The target is a translation elongation factor EFTu-like domain-containing protein from Blastopirellula marina.

Target sequence: MQFTVEEVFYIQPPVDRVVLVGTITNGTVRVGDKLVVHTSAGPVDVDVDNIESIQQGDLKQASKGQQVGLTLTGIRSDQPSKGDRVTPRGGA

Starting nanobody, numbered sequentially along its chain: QVQLVESGGGLVQAGGSLRLSCAASGFTSLFYIGYWYRQAPGKEREWVAAILFGGRNTEYADSVKGRFTISRDNAKNTVYLQMNSLKPEDTAVYYCYVESRRNYWGQGTQVTVSA

A model of the two together, with the target as the first chain:
């Protein structure tokens, strides 16, 4: 699984959520997956809380070629940037 | 040019309903976060509701939970606020706000709820 970050969103308090919009470039991501965001300051361990597409709303999973928003826990909005790669935790 | 135009405001009696619309134009993507804010006379602007891109993840201020519903129609690029069981304290100018690469505000629509 590989996902490339296209936009970073921070949904202001009281919602207070980080959402990465991007495209799945390989494999499949599922809600609950444990991932790593490869930021310029180093890797950040994250968990996938939600996956959302424009056309279908909430998804349980997304696969190669789909553009989705990933709602993540474990990361601050100032850590990721456009172009960062997201991969499975543990190299899977 | 991105523009947000609110409509649907007006005068309504307490207990009544109104539906606000926020028509978005100039966006090339539907990946934006939609919000409603309101500002009563002499008060600071306060958050009312938010809706994510897919239209299913919503959040509400405690003061409006159960009475207001935010929604969006991505085919029309429009964000809505259905306001039911309106109270005089809901009287305010309601603003559409969109968070994307840049932040955009509408000009506002007046809602007045009479006792």
């Amino acid at each position: 699984m590989q996902f490339t970050v296209e936009e970073v969103f921070y949904i202001q308090p009281p919602v207070d959520r980080v959402v990465l919009v991007g495209t799945i470039t390989n494999g499949t991501v599922r809600v609950g997956d444990k991932l790593v965001v490869h930021t310029s300051a180093g890797p950040v361990d994250v968990d996938v809380d939600n996956i959302e597409s424009i056309q279908q709303g909430d998804l349980k999973q997304a696969s190669k070629g789909q553009q989705v928003g990933l709602t993540l826990t474990g990361i601050r909005s100032d850590q990721p940037s456009k172009g960062d790669r997201v991969t499975p935790r543990g190299g899977a | 040019q991105v523009q947000l135009v609110e409509s649907g405001g007006g005068l309504v009696q307490a207990g009544g309903s109104l539906r606000l619309s926020c028509a978005a134009s100039g966006f090339t993507s539907l990946f934006y976060i939609g919000y409603w804010y309101r500002q009563a006379p002499g008060k600071e602007r306060e958050w009312v509701a938010a809706i994510l891109f897919g239209g299913r993840n919503t959040e509400y201020a405690d003061s409006v939970k159960g009475r207001f519903t935010i929604s969006r129609d991505n085919a029309k690029n429009t964000v809505y606020l259905q306001m039911n069981s309106l109270k005089p304290e809901d009287t305010a100018v309601y603003y559409c706000y969109v968070e994307s690469r840049r932040n955009y505000w509408g000009q506002g629509t007046q809602v007045t709820v009479s006792a």

The structures and effects described here are computed by a model, and none has been checked by experiment.

The model cannot place the starting nanobody reliably on the target, so the binder's R101, in CDR3, has no known partner. What does R101->G do?

Prediction: The swap is predicted to be neutral, and the starting design remains the running best. G101 only grazes the target's F9. Removing the long, charged side chain apparently does little in this setting.

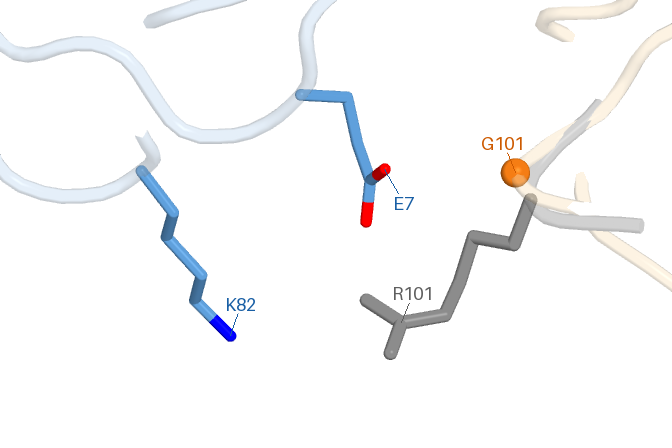
R101->G beside the target's E7 and K82, with the old side chain in gray, the new one in orange and target residues in blue. The close-ups each come from a single predicted structure, whose polar contacts are dashed; only those that persist from model to model count as bonds in the text.

The binder's F31, in CDR1, likewise has no established contacts. How does the larger aromatic of F31->W compare?

Prediction: This variant is predicted to bind better and becomes the running best. W31 rests against the target's V21, I54, Q67, V68 and G69 and forms a hydrogen bond with Q67. Tryptophan probably suits this patch because it combines a broad nonpolar face with a ring NH that can donate such a bond.

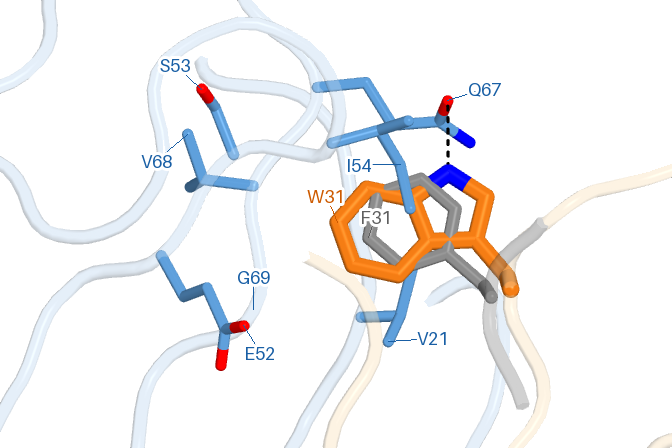
F31->W with the target's V21, I54, Q67, V68 and G69.

While the binder's W31 covers that patch, its CDR1 neighbor I33 lies against the target's F9. What follows from W31->F + I33->V?

Prediction: The pair scores below the running best and is dropped. F31 keeps most of the patch but loses the target's G69 and the hydrogen bond to Q67. V33 meets the target's I11 instead of F9, and the binder's L52 gains contact with the target's E52. The loss fits the earlier preference for tryptophan, though valine may share the blame.

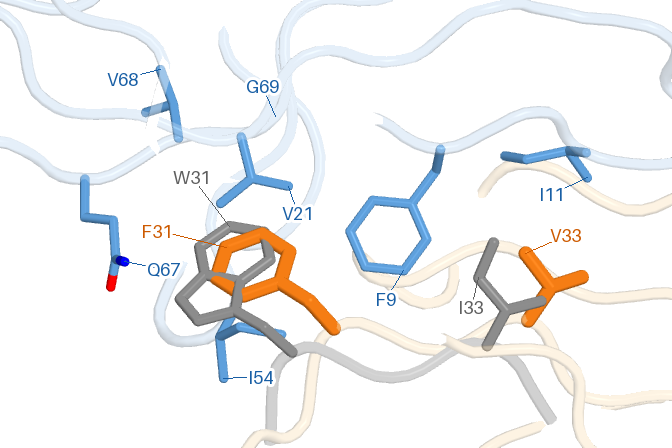
W31->F + I33->V with the target's F9, I11, V21, I54 and Q67.

In CDR2, the binder's R56 just brushes the target's G57 and D58. Does R56->H make a difference?

Prediction: It scores about level with the running best, so R56 stays. H56 settles against the target's G57. Arginine formed no salt bridge with the target's D58, which may be why its charge is not missed.

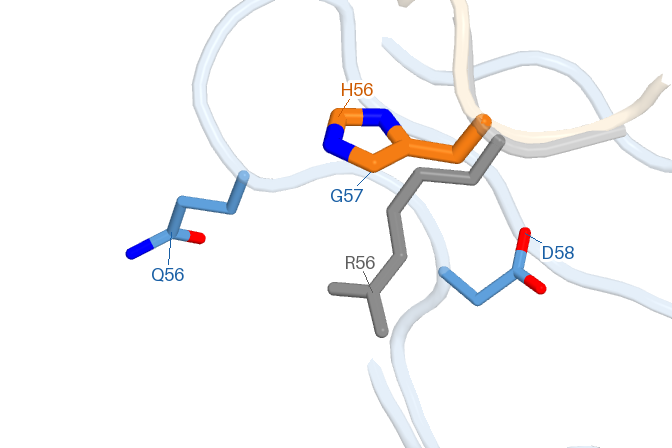
R56->H with the target's Q56, G57 and D58.

The binder's L30, in CDR1, touches the target's I54, and its F53, in CDR2, sits among the target's F9, V19, V21, E52 and I54. How does L30->I + F53->Y fare?

Prediction: The variant is predicted to bind far worse and is discarded. The model no longer finds a dependable binding arrangement. Tyrosine may push a hydroxyl into a mostly nonpolar site, or isoleucine's branching near the backbone may disturb CDR1, but the two effects cannot be separated.

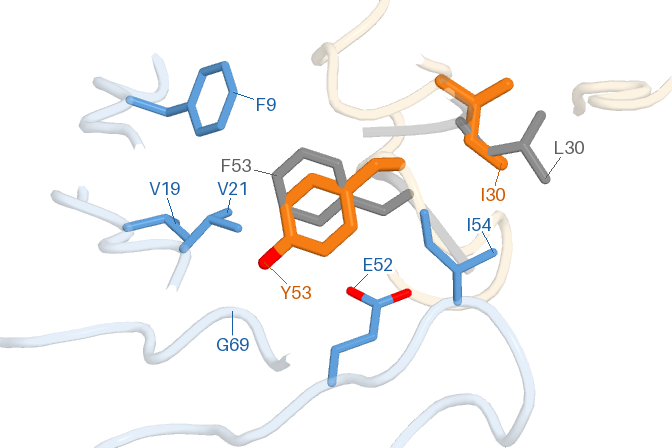
L30->I + F53->Y with the target's F9, V19, V21, E52 and I54.

In the running best, the binder's E99, in CDR3, lies on the target's F9, and its R101 forms a salt bridge with the target's E7. What happens when E99->Q + R101->G removes both charges?

Prediction: Together the swaps are predicted to be beneficial, and both enter the running best. Q99 stays on the target's F9 and adds a hydrogen bond to the backbone of Y10, while G101 uses its own backbone to bond with the target's E7. These bonds may more than replace the salt bridge, since exposed ion pairs often contribute little.

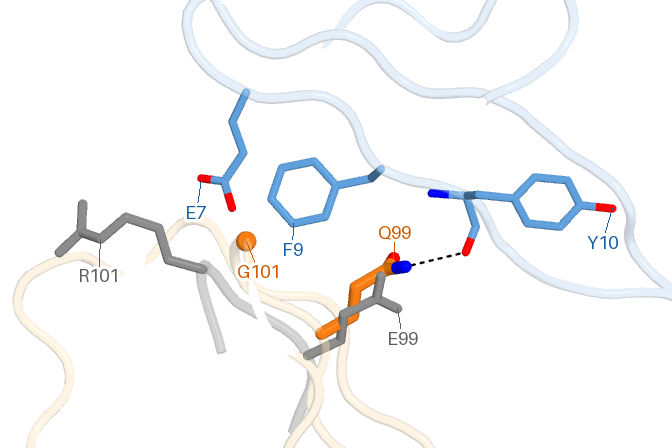
E99->Q + R101->G with the target's E7, F9 and Y10.

With CDR3 altered, the binder's L30 still touches the target's I54, and its F53 contacts the target's F9, V19, V21 and I54. What does L30->I + F53->Y do in this background?

Prediction: Again the pair scores far below the running best and is rejected, with no reliable placement on the target. The changes in CDR3 evidently cannot offset whatever these swaps disrupt.

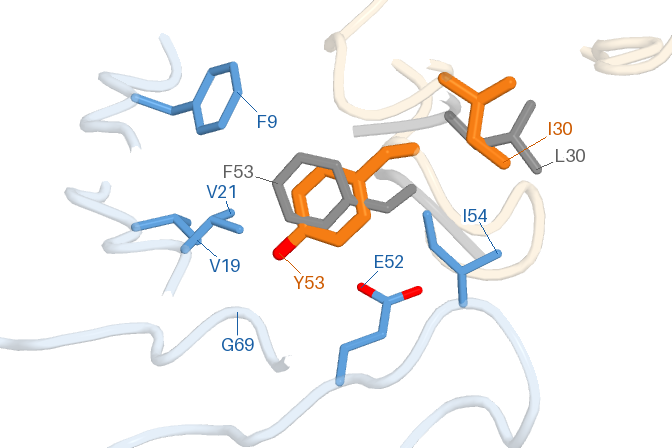
L30->I + F53->Y with the target's F9, V19, V21 and I54.

The binder's N57, in CDR2, forms hydrogen bonds with the target's E52 and D58. What is the effect of N57->D?

Prediction: The swap is predicted to be deleterious, so N57 is kept. D57 gains a salt bridge with the target's R17 and a hydrogen bond to its N50, but sits close to the negative charges of E52 and D58. Trading bonds to those acids for repulsion probably outweighs the gains.

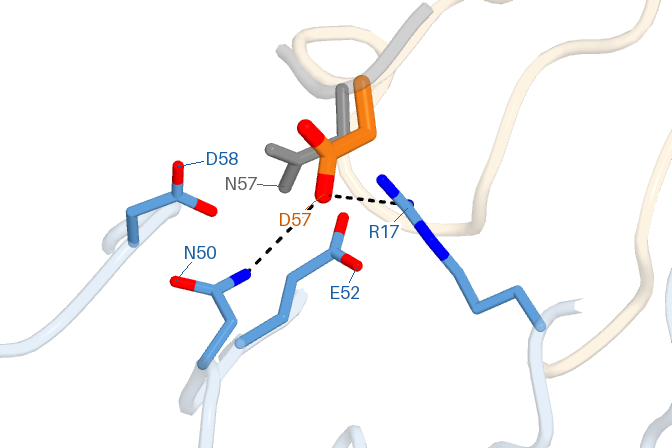
N57->D with the target's R17, N50, E52 and D58.

Back in CDR1, the binder's L30 leans on the target's I54, while its Y32 scarcely reaches the target's F9. Where does L30->Y + Y32->I rank?

Prediction: It scores below the running best and is set aside. Y30 still meets the target's I54, I32 makes no lasting contact, and the binder's W31 picks up the target's F9 and S53. These contacts do not explain the decline, though a change in loop shape might.

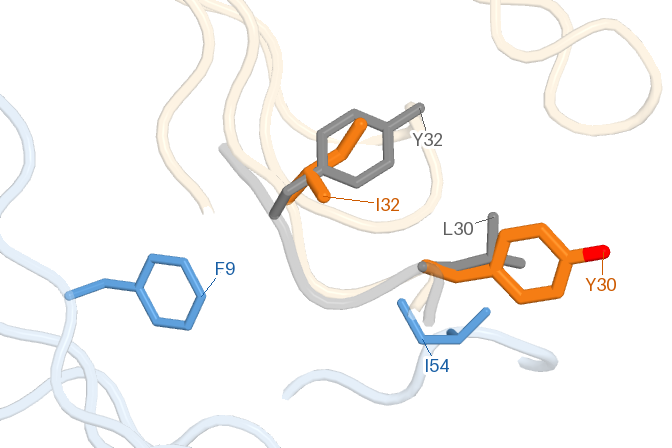
L30->Y + Y32->I with the target's F9 and I54.

The binder's Q99 rests on the target's F9 and bonds to the backbone of Y10. What if Q99->E restores the original residue while G101 stays?

Prediction: This variant is predicted to bind worse, and Q99 remains. E99 only skims the target's F9 and Y10. The binder also loses the contacts of its I33 with the target's I11 and its W47 with the target's V15, along with the bond from G101 to the target's E7. This single swap shows that glutamine matters, probably because its amide can donate a hydrogen bond and a charged glutamate cannot.

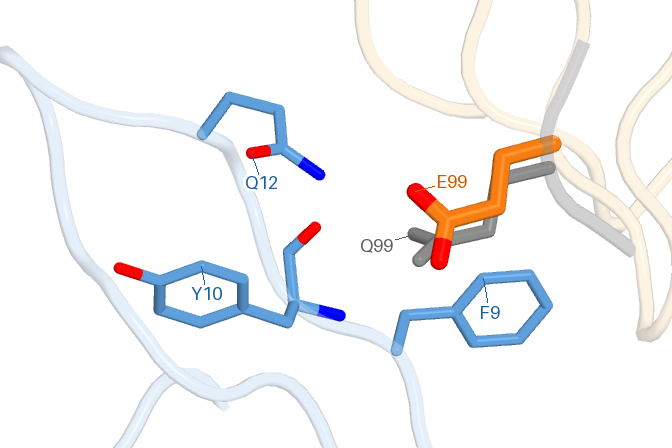
Q99->E with the target's F9, Y10 and Q12.

The binder's G54, in CDR2, makes a backbone hydrogen bond to the target's E52. How does the design respond to G54->W?

Prediction: The swap is predicted to be deleterious and is not kept. W54 lies against the target's E52, G57 and D58, but the backbone bond disappears, as does the contact between the binder's R56 and the target's G57. Glycine probably permits a close approach or backbone turn that a large ring prevents.

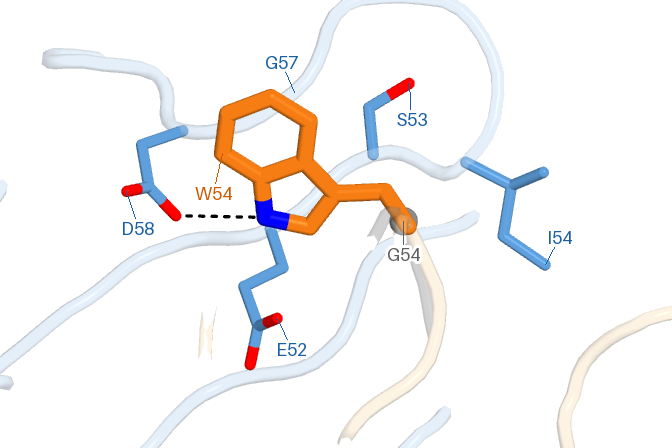
G54->W with the target's E52, G57 and D58.

Also in CDR2, the binder's A50 lightly touches the target's I11, and its N57 bonds to the target's E52 and D58. What comes of A50->V + N57->S?

Prediction: The combination is predicted to be neutral, leaving the running best unchanged. V50 sits more firmly on the target's I11, and S57 forms hydrogen bonds with the target's N50 and D58. The binder's R56 loses contact with the target's G57. Both swaps may be tolerated, or a gain from one may cancel a loss from the other.

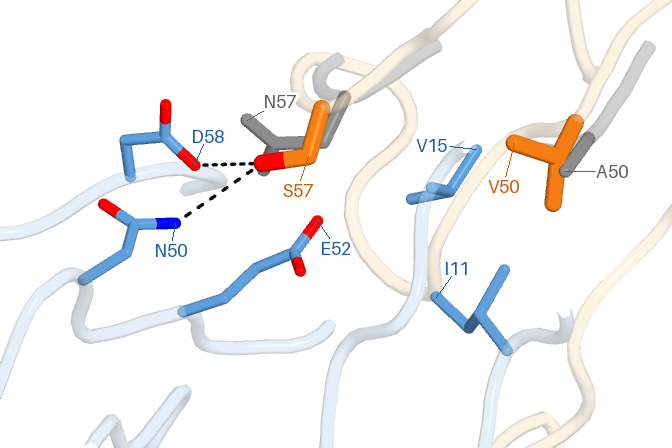
A50->V + N57->S with the target's I11, N50, E52 and D58.

The binder's L52, in CDR2, contacts the target's I11, and its G54 bonds through the backbone to the target's E52. How does L52->Y + G54->F compare?

Prediction: It scores far below the running best and is dropped. Y52 keeps the target's I11, while F54 meets the target's S53 and I54 without the backbone bond. The binder's W47 loses the target's V15, and its F53 loses the target's V21. The added bulk probably displaces CDR2, though neither ring can be blamed alone.

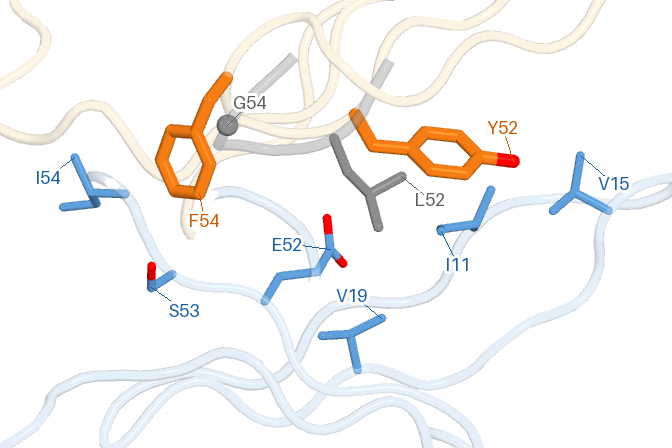
L52->Y + G54->F with the target's I11, E52, S53 and I54.

The binder's Y32 has only marginal contact with the target's F9. What does Y32->P do?

Prediction: The variant is predicted to bind far worse, so Y32 stays. The model cannot settle on a position for the nanobody. Proline restricts the backbone and lacks an NH, so it may distort the stretch that presents the binder's W31 and I33. A residue can matter even when it hardly meets the target.

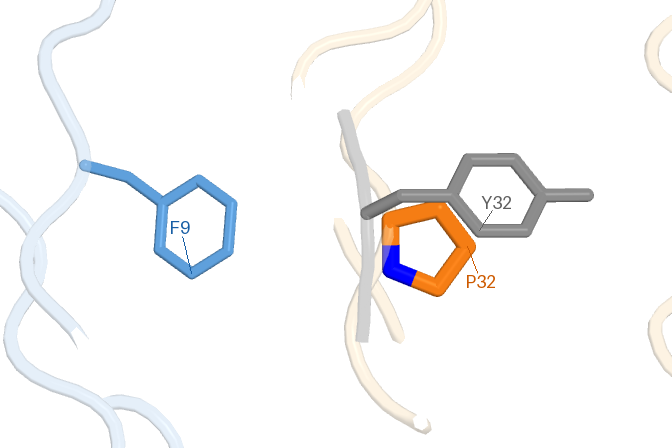
Y32->P with the target's F9.

The binder's Y35, at the end of CDR1, forms a hydrogen bond with the backbone of the target's Y10. Its S100, in CDR3, grazes the target's E7 and F9. What is the result of Y35->F + S100->G?

Prediction: This pair is predicted to bind far better and becomes the running best. F35 lies against the target's I11, G100 remains a light touch on E7 and F9, and the binder's framework residue Y37 gains a hydrogen bond to the target's Q12. Losing the hydroxyl may let the ring settle onto nonpolar surface, and glycine may relax CDR3. Neither swap is tested alone, so the credit is shared.

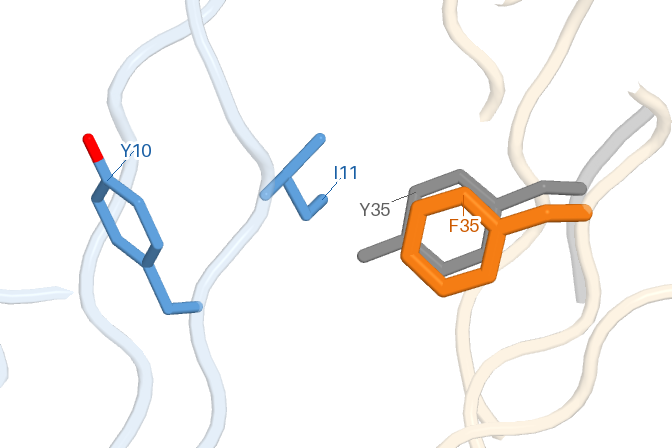
Y35->F with the target's Y10 and I11.

The binder's A50 now sits snugly against the target's I11. What happens with A50->F?

Prediction: The swap scores below the running best, and alanine is retained. F50 reaches the target's V15 as well as I11, but wider contact need not mean a better fit. The ring may crowd a space that accepts alanine and, in an earlier pair, valine.

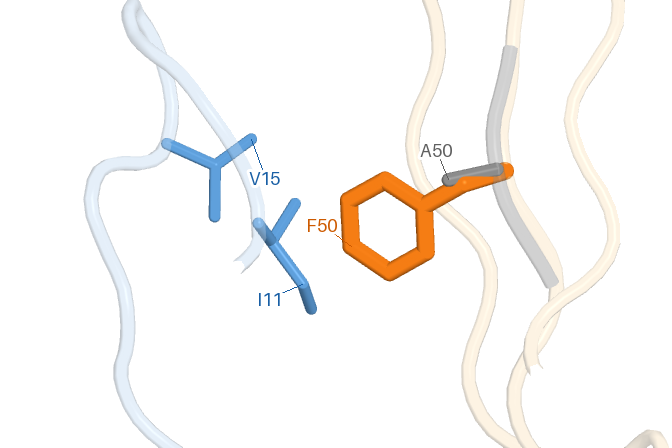
A50->F with the target's I11 and V15.

The binder's N57 still bonds to the target's E52 and D58. How does N57->V fare?

Prediction: It is predicted to be strongly deleterious and is rejected. V57 makes only faint contact with the target's R17, N50, E52 and D58, and its side chain cannot form hydrogen bonds. Together with the aspartate and serine variants, this suggests that the site favors an uncharged polar residue.

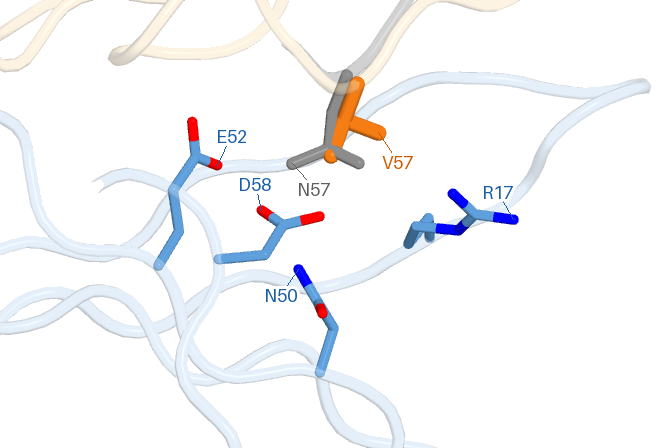
N57->V with the target's R17, N50, E52 and D58.

With F35 and G100 in place, the binder's Q99 keeps its contact with the target's F9 and its bond to the backbone of Y10. What does Q99->E do here?

Prediction: The variant scores far below the running best, so Q99 stays. E99 still lies on the target's F9, but the hydrogen bond is gone. That bond may matter more now that the binder's residue 35 no longer bonds to the same target residue.

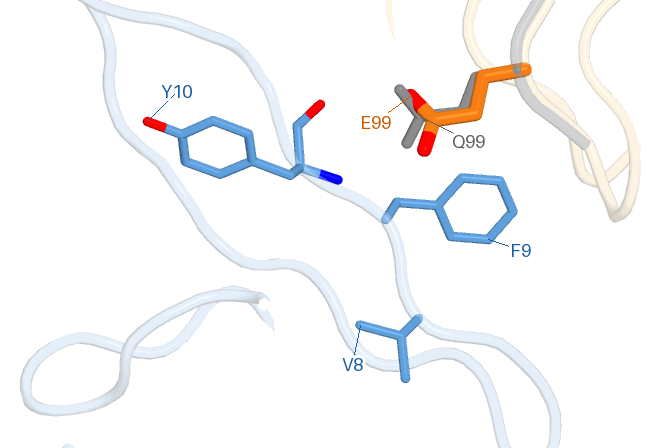
Q99->E with the target's V8, F9 and Y10.

The binder's L30 contacts the target's I54, and its L52 contacts the target's I11. What follows from L30->F + L52->S?

Prediction: The pair is predicted to bind far worse and is discarded, with no trustworthy placement on the target. Serine probably removes nonpolar cover from the target's I11, and phenylalanine may fit poorly at position 30. Either could be responsible.

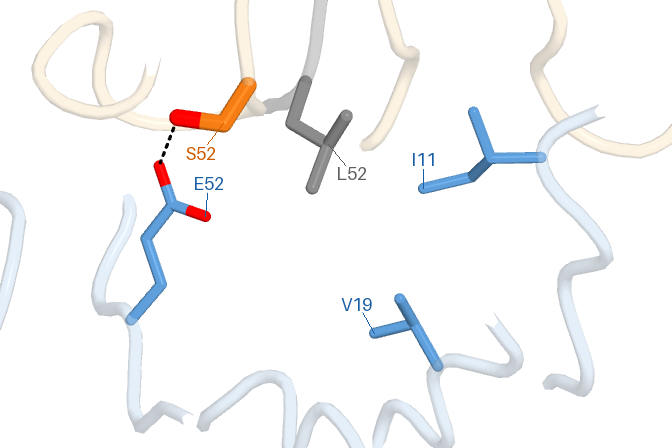
L52->S with the target's I11, V19 and E52.

The best design overall carries F31->W + Y35->F + E99->Q + S100->G + R101->G. It is predicted to bind far better than the starting nanobody, and the model is confident of its interface.

Final sequence: QVQLVESGGGLVQAGGSLRLSCAASGFTSLWYIGFWYRQAPGKEREWVAAILFGGRNTEYADSVKGRFTISRDNAKNTVYLQMNSLKPEDTAVYYCYVQGGRNYWGQGTQVTVSA

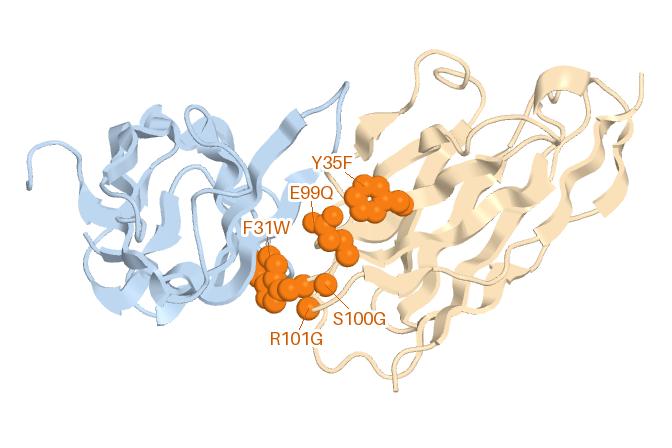
The whole final complex, with the target in pale blue, the binder in pale orange and the side chains that differ from the start as orange spheres.

The predictions favor a binder that covers the target's nonpolar strand surface with closely fitting side chains. Tryptophan at binder position 31 spans the target's V21, I54, Q67 and V68, with L30 also meeting I54. The binder's F53 sits among the target's F9, V19, V21, E52 and I54, while its I33, F35, A50 and L52 surround the target's I11. The framework contributes too: Y37 bonds to the target's Q12, and W47 lies along the target's Q12, P14 and V15.

At the polar contacts, the predictions mostly favor uncharged hydrogen bonding. The binder's Q99 bonds to the backbone of the target's Y10, and its N57 to the target's E52 and D58. Its G54 and G101 reach the target's E52 and E7 through their backbones. The binder's E59 supplies a salt bridge to the target's R17, though no variant tests it.

The predictions argue against acidic residues at binder positions 57 and 99, a nonpolar residue at 57, large rings at 50 and 54, and proline at 32. Changes to the binder's L30, L52 and F53 also fare poorly, but all come in pairs, so the case for keeping each one is less certain.